The starting design is an 82-residue minibinder that lays one face of a β-sheet across helices and loops of its target, a 4Fe-4S dicluster domain-containing protein from Coriobacteriia.

Target sequence: MTQGFFVNSADCYGCKSCQVACATEKVLTPGVFIRRVRQINAAAPGGHAFVSMACNHCDEPACVANCPVGAYQKMDNGLVVQDHDKCIGCKTCIEACPFHAPSYDEATSTTYKCDGCANRQARGEMPVCVMSCPSANLTLDEMDKLPEGTDVKDQSETKPNLKVALDKDIDASVFADIDAAPGLFDAGAEQA

Starting binder: MPKFIQGKNFNLSYGVYDDIVLLAITDFKDDGKIESRELYLDKEKGKWYSDDEDTEFDDLEEIEEEDLPEWLRDLKDFLLNN

This is the structural model for those sequences.
Amino acid sequence: MTQGFFVNSADCYGCKSCQVACATEKVLTPGVFIRRVRQINAAAPGGHAFVSMACNHCDEPACVANCPVGAYQKMDNGLVVQDHDKCIGCKTCIEACPFHAPSYDEATSTTYKCDGCANRQARGEMPVCVMSCPSANLTLDEMDKLPEGTDVKDQSETKPNLKVALDKDIDASVFADIDAAPGLFDAGAEQA
Amino acid sequence: MPKFIQGKNFNLSYGVYDDIVLLAITDFKDDGKIESRELYLDKEKGKWYSDDEDTEFDDLEEIEEEDLPEWLRDLKDFLLNN
């Protein structure tokens, strides 16, 4: 069964422990993140929701379809994994992904993307973002075993494997293209 | 695994790799606004950097300590040694 993420956005306070855990586990160049906490600007001040998001390991992944060097593979467990050694830094995967999930690193001239912490899972360990959340707001599991939430698979043509516990005032259509969603921005950025 | 510190009006999540501390600081304002940002502390030089919004070459800009919240400045020695 395909793996996916559950994110409890409704109870998230934007602390970014998951973002920090991911960056330090992957030893990402300073300034590069592959899991990011974003703030949905859907309500009055103080009513904003946060969403932690990385690659959504889509059923029809645009990164697999569009990488000219075939660096991405959808695995039997549903995770989309990059063979980083093949990357030529063309950024096509970033532009093709509705979530812009791969992140370009100028220092290496290559991209990085969430792989569901595949090496940790191979050792029987949970992803670091899951382990790091002080409120236990993140889960990675088979899609049918995830906690109750809004399944956003049909919001995008790539069919993301993501369930979100959303505040009732937030429409799931924000997950059609997360960078284009009205009022969405990284936590801590000033809103207009 | 990152460490998490909760204060009266702030949260700090941080992780250490190589000679760098990656910090996510969250500030809970009196008007209900939540402000969060990422910072780096270079443990060798003892200097603070933030992500440059200019996307060219991932350049980080040095932050003057006087521009940081007092609670974070008070934690510097702890962060350098842990």
């Amino acid at each position: 069964m395909t793996q996916g993420f559950f994110v409890n956005s409704a109870d998230c306070y934007g602390c970014k422990s998951c973002q920090v855990a991911c960056a330090t586990e992957k030893v990402l160049t300073p300034g590069v993140f592959i899991r990011r906490v974003r703030q949905i600007n859907a309500a009055a001040p103080g009513g904003h929701a946060f969403v932690s998001m990385a690659c959504n390991h889509c059923d029809e992944p645009a990164c697999v379809a569009n990488c000219p060097v075939g660096a991405y593979q959808k695995m039997d467990n549903g995770l989309v994994v990059q063979d980083h050694d093949k990357c030529i830094g063309c950024k096509t995967c970033i532009e093709a992904c509705p979530f812009h999930a791969p992140s370009y690193d100028e220092a290496t001239s290559t991209t990085y993307k969430c792989d569901g912490c595949a090496n940790r899972q191979a050792r029987g360990e949970m992803p670091v973002c899951v382990m790091s959340c002080p409120s236990a707001n993140l889960t990675l599991d088979e899609m049918d075993k995830l906690p109750e939430g809004t399944d956003v698979k049909d919001q995008s043509e790539t069919k993301p494997n993501l369930k979100v516990a959303l505040d009732k005032d937030i429409d799931a259509s924000v997950f059609a293209d997360i960078d284009a969603a009205p009022g969405l921005f990284d936590a801590g950025a000033e809103q207009a | 695994m990152p460490k998490f510190i909760q204060g009266k009006n702030f949260n700090l999540s941080y992780g250490v790799y190589d000679d760098i501390v990656l910090l996510a600081i969250t500030d809970f304002k009196d008007d209900g606004k939540i402000e969060s940002r990422e910072l780096y502390l270079d443990k060798e030089k003892g200097k603070w950097y933030s992500d440059d919004e200019d996307t060219e070459f991932d350049d980080l800009e040095e932050i003057e300590e006087e521009d940081l919240p007092e609670w974070l400045r008070d934690l510097k020695d702890f962060l350098l040694n842990n």

Substitutions are always in the binder, and residues given in three-letter form are the target's unless marked otherwise. The binder's Met1 and Pro2 rest against Ser132, its Tyr17 and Leu22 cover Thr24, its Glu38 pairs with Lys16, and its Tyr40 lies over Pro30 and Gly31. Every structure and change in binding described here is predicted, not measured.

What happens with methionine 1 to valine, phenylalanine 4 to tyrosine, isoleucine 34 to valine and aspartate 51 to asparagine? The methionine touches Met131 and Ser132, the phenylalanine Cys15 and Pro134, and the isoleucine Phe50, while the aspartate grazes Gly31. The variant scores below the start. The tyrosine hydrogen-bonds to Tyr13, but position 1 loses Ser132, so shorter side chains may cost more than the bond returns.

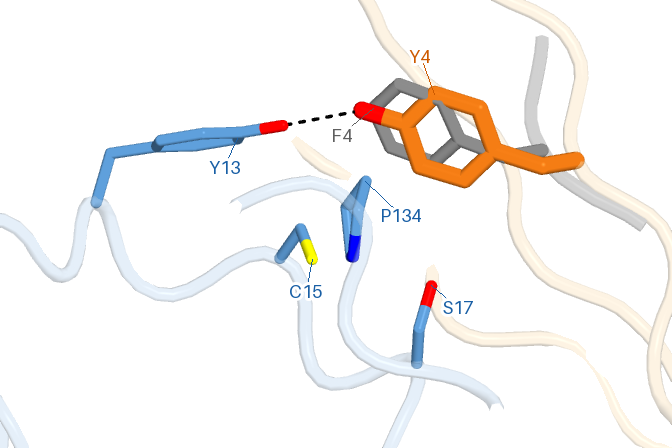
Phenylalanine 4 to tyrosine, with the old side chain gray, the new one orange, and target residues, including Tyr13, Cys15 and Pro134, blue. Only one of the repeated predictions is pictured each time, with dashes for its possible hydrogen bonds; some don't hold up in repeat predictions, and the text doesn't count them.

How does tyrosine 17 to valine fare alone? The tyrosine lies against Thr24 and Val27 and hydrogen-bonds to the Leu28 backbone. The substitution is predicted to be damaging. Valine keeps the packing but cannot make the bond, a likely cost, and the binder's first two residues lose Ser132.

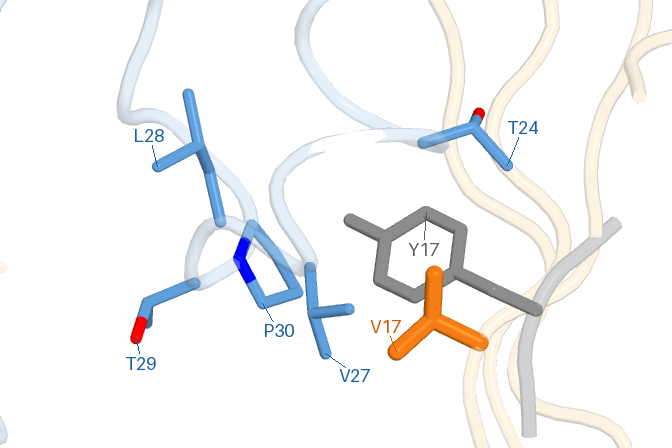
Tyrosine 17 to valine, beside target Thr24, Val27 and Leu28.

What of tyrosine 14 to phenylalanine, tyrosine 17 to phenylalanine, leucine 22 to phenylalanine and alanine 24 to leucine? In order, the old residues skim Val20, bond to Leu28, nestle among Val20, Thr24 and Phe33, and touch Lys16. By the model, binding is far less likely. No reliable placement emerges; perhaps the larger side chains crowd the middle of the interface.

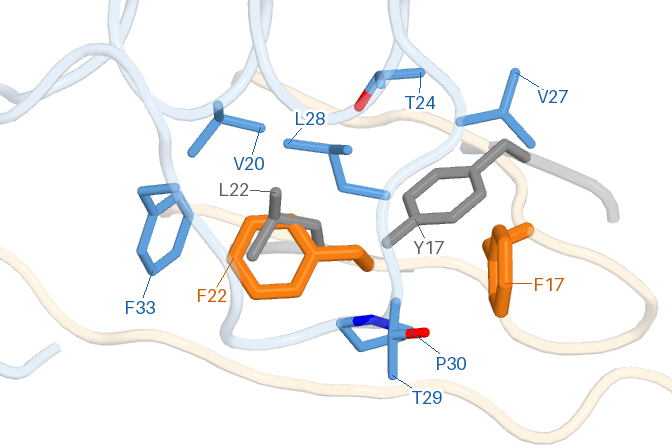
Tyrosine 17 and leucine 22, each to phenylalanine, near target Val20, Thr24, Leu28 and Phe33.

What follows from glycine 15 to histidine, isoleucine 34 to methionine, phenylalanine 57 to tyrosine and leucine 60 to methionine? The glycine grazes Val20 and Thr24, the isoleucine meets Phe50, the phenylalanine meets Glu106, and the leucine skims Pro30. This variant scores far below the start. Its position on the target is uncertain, so contacts cannot identify a cause.

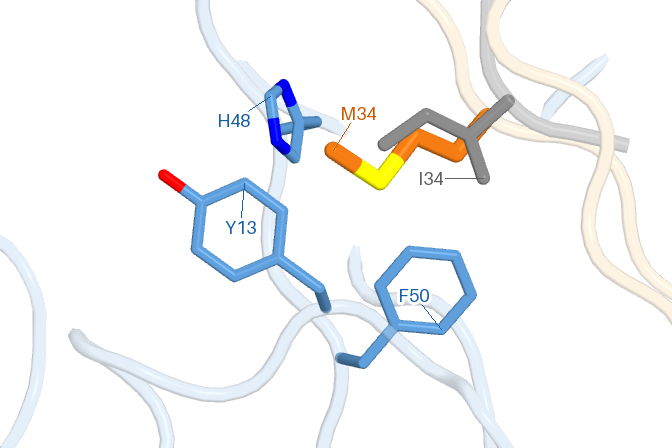
Isoleucine 34 to methionine, with target Tyr13, His48 and Phe50.

And proline 2 to leucine, isoleucine 34 to tyrosine, glutamate 38 to tyrosine and aspartate 51 to threonine? The proline sits on the helix around Val20, the isoleucine on Phe50 and the aspartate near Gly31; the glutamate bonds to Lys16 and Gln19. The set is predicted to be very damaging. The model finds no convincing fit, possibly because three contact positions grow at once.

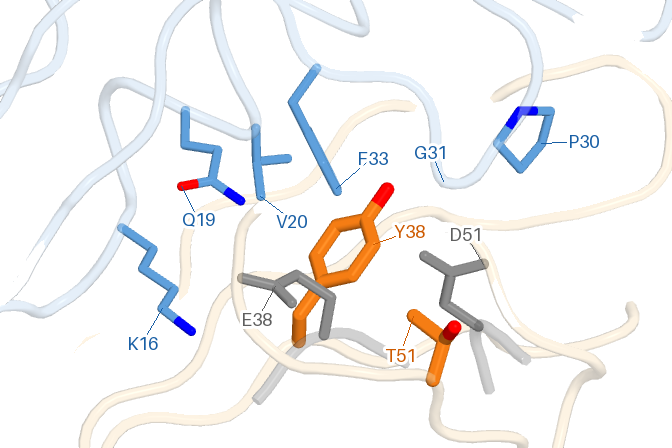
Glutamate 38 to tyrosine and aspartate 51 to threonine, near target Lys16, Gln19 and Gly31.

What do serine 13 to methionine, aspartate 54 to glutamate and aspartate 58 to threonine do? The serine hydrogen-bonds to Ser17 and the Cys15 backbone, position 54 has no lasting contact, and position 58 brushes Val32. The model makes binding less likely. Methionine reaches Val20 and Ser132 but gives up both bonds, probably a poor trade.

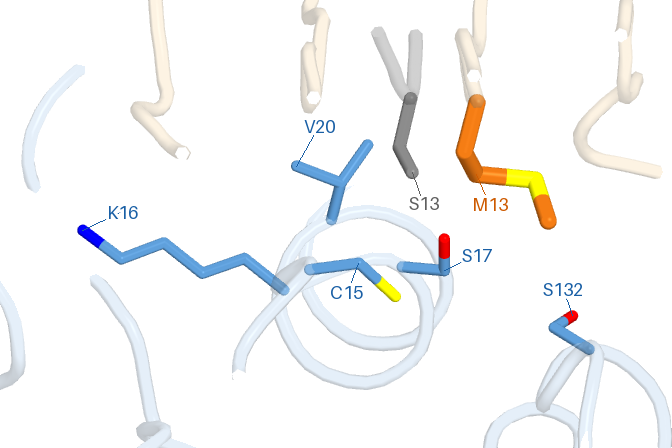
Serine 13 to methionine, among target Cys15, Ser17, Val20 and Ser132.

What if aspartate 54 to glutamate and aspartate 58 to threonine come instead with glycine 15 to aspartate and aspartate 18 to glutamine? The glycine only skims Val20 and Thr24, as position 18 does Val27. This is predicted to be advantageous, and all four substitutions enter the best design so far. The new aspartate hydrogen-bonds to Thr24 and the threonine to the Gly31 backbone. Either bond may help by securing a loose contact.

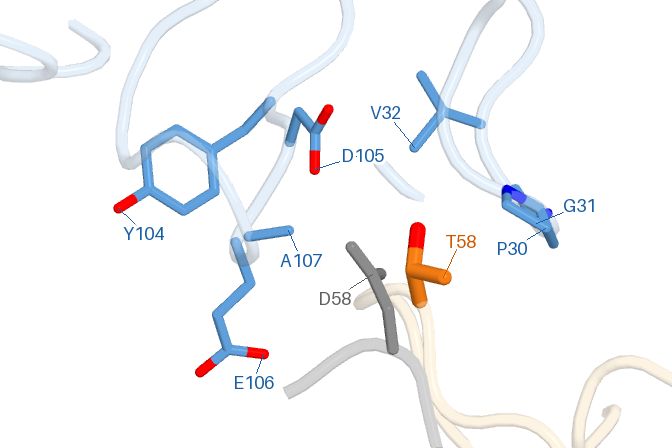
Aspartate 58 to threonine, beside target Pro30, Gly31 and Val32.

How does this design take proline 2 to tyrosine, glutamate 38 to tyrosine and glutamate 56 to tyrosine? The proline touches Val20, Ala21 and Ser132, position 38 pairs with Lys16, and position 56 has no regular partner. The variant scores far below the best design so far. It has no dependable placement, and three added rings may be hard to accommodate.

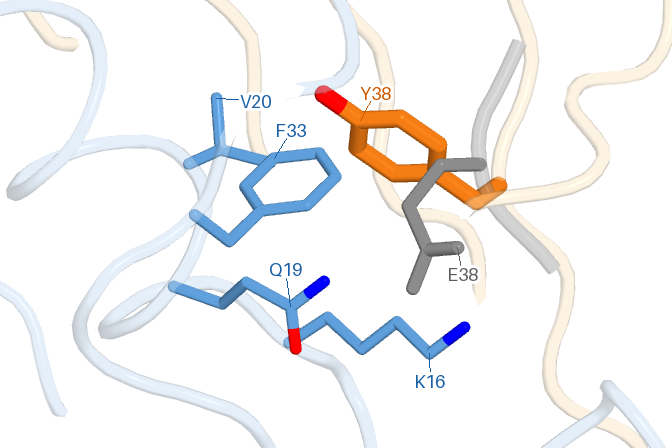
Glutamate 38 to tyrosine, with target Lys16, Gln19, Val20 and Phe33.

What about glutamate 38 to glycine, tyrosine 40 to alanine, aspartate 51 to serine and glutamate 56 to lysine? The first position engages Lys16, Gln19 and Phe33, the second Pro30 and Gly31, and the others little or nothing. Binding becomes far less likely, by the model. The arrangement is unresolved, but stripping two large side chains plausibly removes needed packing.

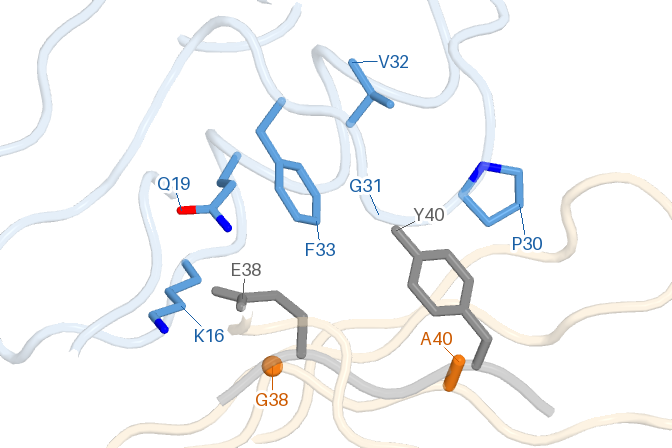
Glutamate 38 to glycine and tyrosine 40 to alanine, near target Lys16, Pro30, Gly31 and Phe33.

Does aspartate 15 to serine matter, where the aspartate touches and hydrogen-bonds to Thr24? It is predicted to be damaging. Serine keeps both interactions, so the local contacts do not explain this. Elsewhere the binder's Tyr17 loses Val27 and its Phe57 loses Lys91 and Tyr104, suggesting a subtle change in seating.

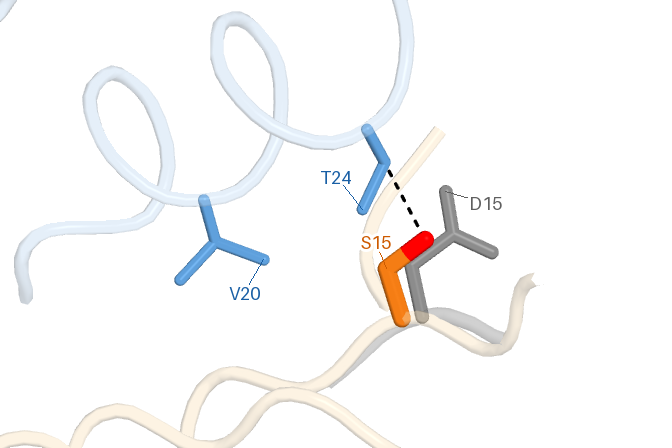
Aspartate 15 to serine, beside target Val20 and Thr24.

What comes of serine 36 to proline, at a strand position that lightly touches Gly14 and Lys16? It scores below the best design so far. Proline presses against Lys16 and Phe50, but it lacks a backbone amide hydrogen and may distort the strand.

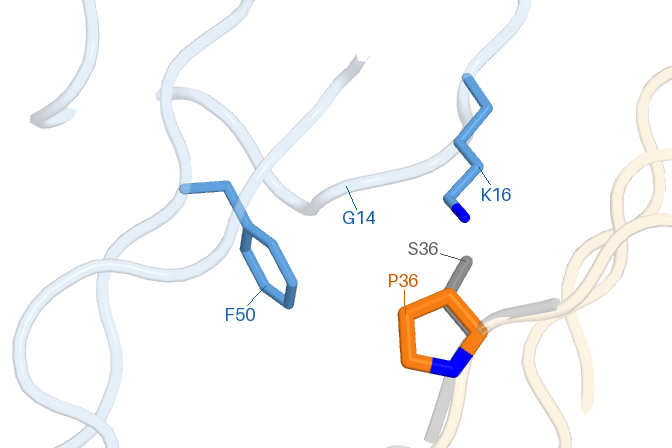
Serine 36 to proline, with target Gly14, Lys16 and Phe50.

How about glutamate 38 to serine, tyrosine 40 to phenylalanine, tryptophan 48 to tyrosine and glutamate 56 to tyrosine? The first position bonds to Lys16 and Gln19 and the second to the Gly31 backbone; the others make no sustained contact. The combination is predicted to be very damaging. No trustworthy complex forms, perhaps because those bonds are disrupted and serine is too small to compensate by packing.

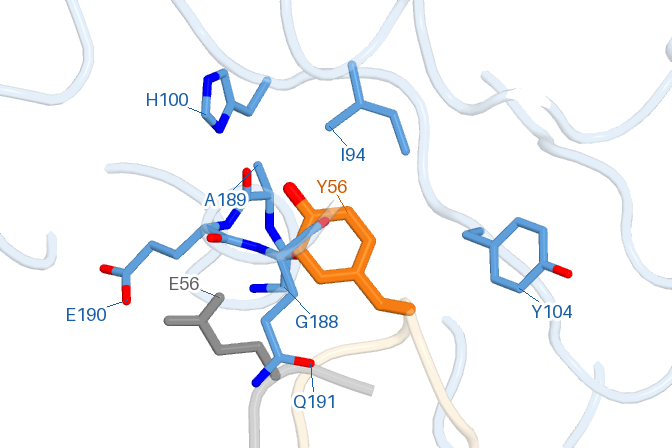
Glutamate 56 to tyrosine, overlaid on the earlier design's pose, near target Ile94, His100 and Tyr104.

Where do methionine 1 to isoleucine, arginine 37 to glutamine, tyrosine 40 to histidine and threonine 58 to isoleucine lead? The methionine touches Met131 and Ser132, the arginine grazes Lys16, and the tyrosine and threonine both hydrogen-bond to Gly31. By the model, the variant is less likely to bind. Position 58 now reaches Thr29 and Val32, but both bonds to Gly31 vanish, which may outweigh that gain.

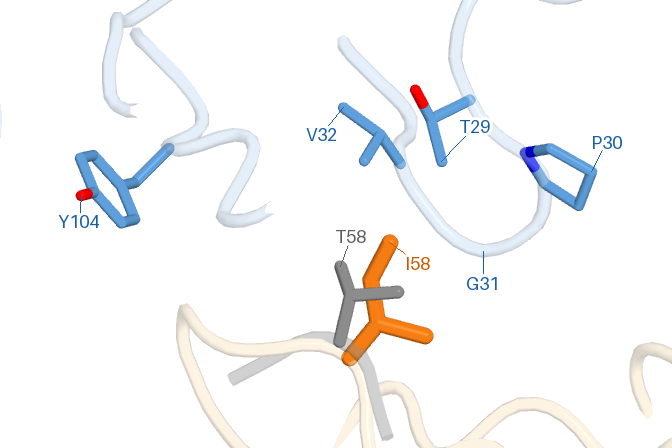
Threonine 58 to isoleucine, beside target Thr29, Gly31 and Val32.

What does asparagine 11 to methionine do, where the asparagine has no consistent target contact? It scores above the best design so far and is carried forward. Methionine settles against Tyr13 and Cys15, and its flexible, nonpolar chain probably suits their aromatic and sulfur-containing surfaces.

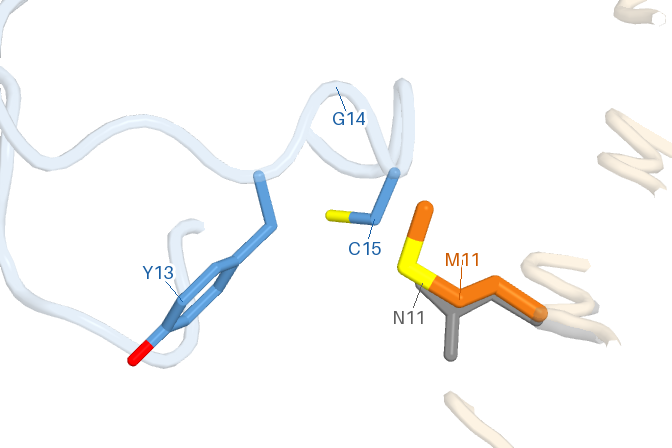
Asparagine 11 to methionine, with target Tyr13, Gly14 and Cys15.

What happens when tyrosine 17 to valine joins alanine 24 to glycine and glutamate 38 to methionine? The tyrosine bonds to Leu28, the alanine touches Lys16, and the glutamate bonds to Lys16 and Gln19. The set is predicted to be advantageous, and all three are kept. The binder shifts, with valine on Thr24 and methionine against Lys16, Gln19, Val20 and Phe33. Nonpolar packing may replace the salt bridge while glycine makes room. Valine alone was unfavorable earlier, so it either suits this seating or is carried by its companions.

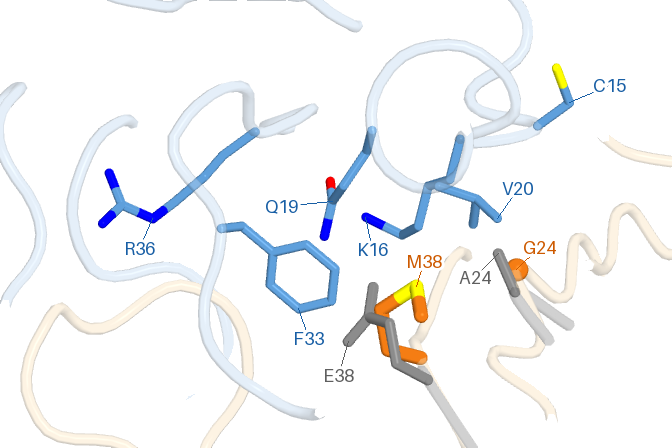
Glutamate 38 to methionine and alanine 24 to glycine, among target Lys16, Gln19, Val20 and Phe33.

What is the effect of aspartate 51 to glutamine, leucine 72 to phenylalanine and aspartate 77 to glutamate? Position 51 brushes Gly31, while the other two, in the binder's helix, have no steady target partner. They are predicted to be tolerated, with no clear change, and are not kept. Glutamine hydrogen-bonds to the Gly31 backbone, but such a bond may merely replace one to water.

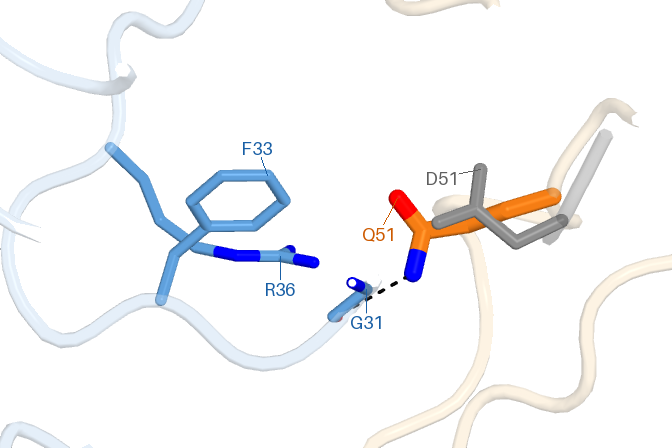
Aspartate 51 to glutamine, near target Gly31, Phe33 and Arg36.

How do proline 2 to serine, serine 13 to leucine and leucine 60 to phenylalanine fare? The proline covers Ser17, Val20 and Ala21, the serine bonds to the Cys15 backbone, and the leucine touches Pro30. The variant scores far below the best design so far. Position 2 now scarcely reaches its helix, position 13 loses its bond, and position 60 moves to Gly31. The binder's Thr26 also loses its bond to Gly14, so several anchors seem to loosen together.

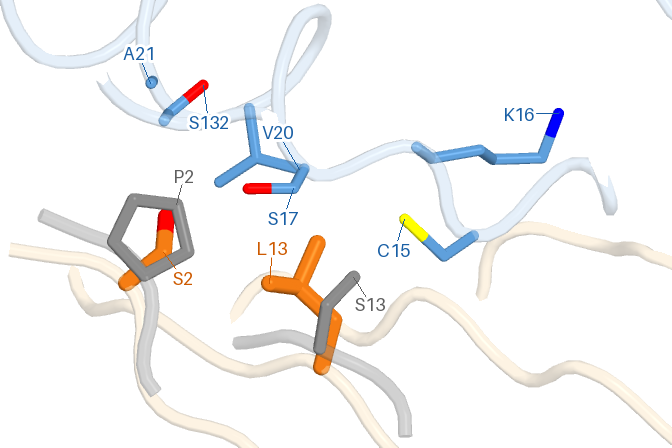
Serine 13 to leucine and proline 2 to serine, with target Cys15, Ser17, Val20 and Ala21.

The best design overall carries binder residues Met11, Asp15, Val17, Gln18, Gly24, Met38, Glu54 and Thr58, and by the model it is far more likely to bind than the start.

Final binder: MPKFIQGKNFMLSYDVVQDIVLLGITDFKDDGKIESRMLYLDKEKGKWYSDDEETEFTDLEEIEEEDLPEWLRDLKDFLLNN

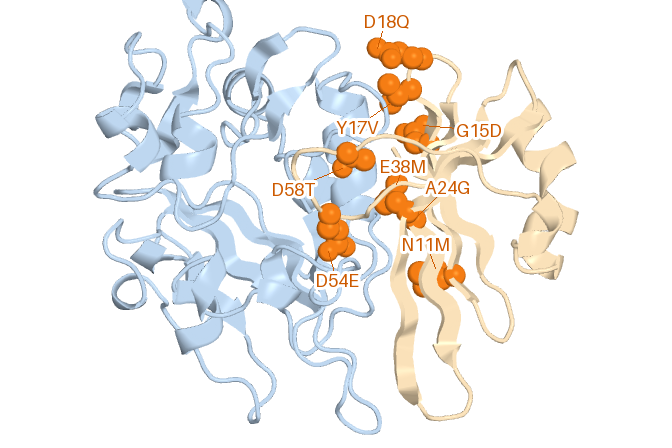
The whole final complex, with the target pale blue, the binder pale orange, and side chains that differ from the start as orange spheres.

What, then, does this target want? The predictions favor a sheet with flexible nonpolar side chains: methionine at binder position 11 against Cys15, which helps on its own, and methionine at 38 between Lys16 and Phe33, supported only alongside valine at 17 and glycine at 24. They favor aspartate over serine at 15, facing Thr24. Less directly, they support keeping proline at 2 and leucine at 22 on Val20, serine at 13 bonded to the Cys15 backbone, and tyrosine at 40 and threonine at 58 beside Gly31.

They argue against proline at binder position 36 and, though only from combined substitutions, against bulky nonpolar residues at 13, enlarging 22 and 24 together, and tyrosine or very small residues at 38.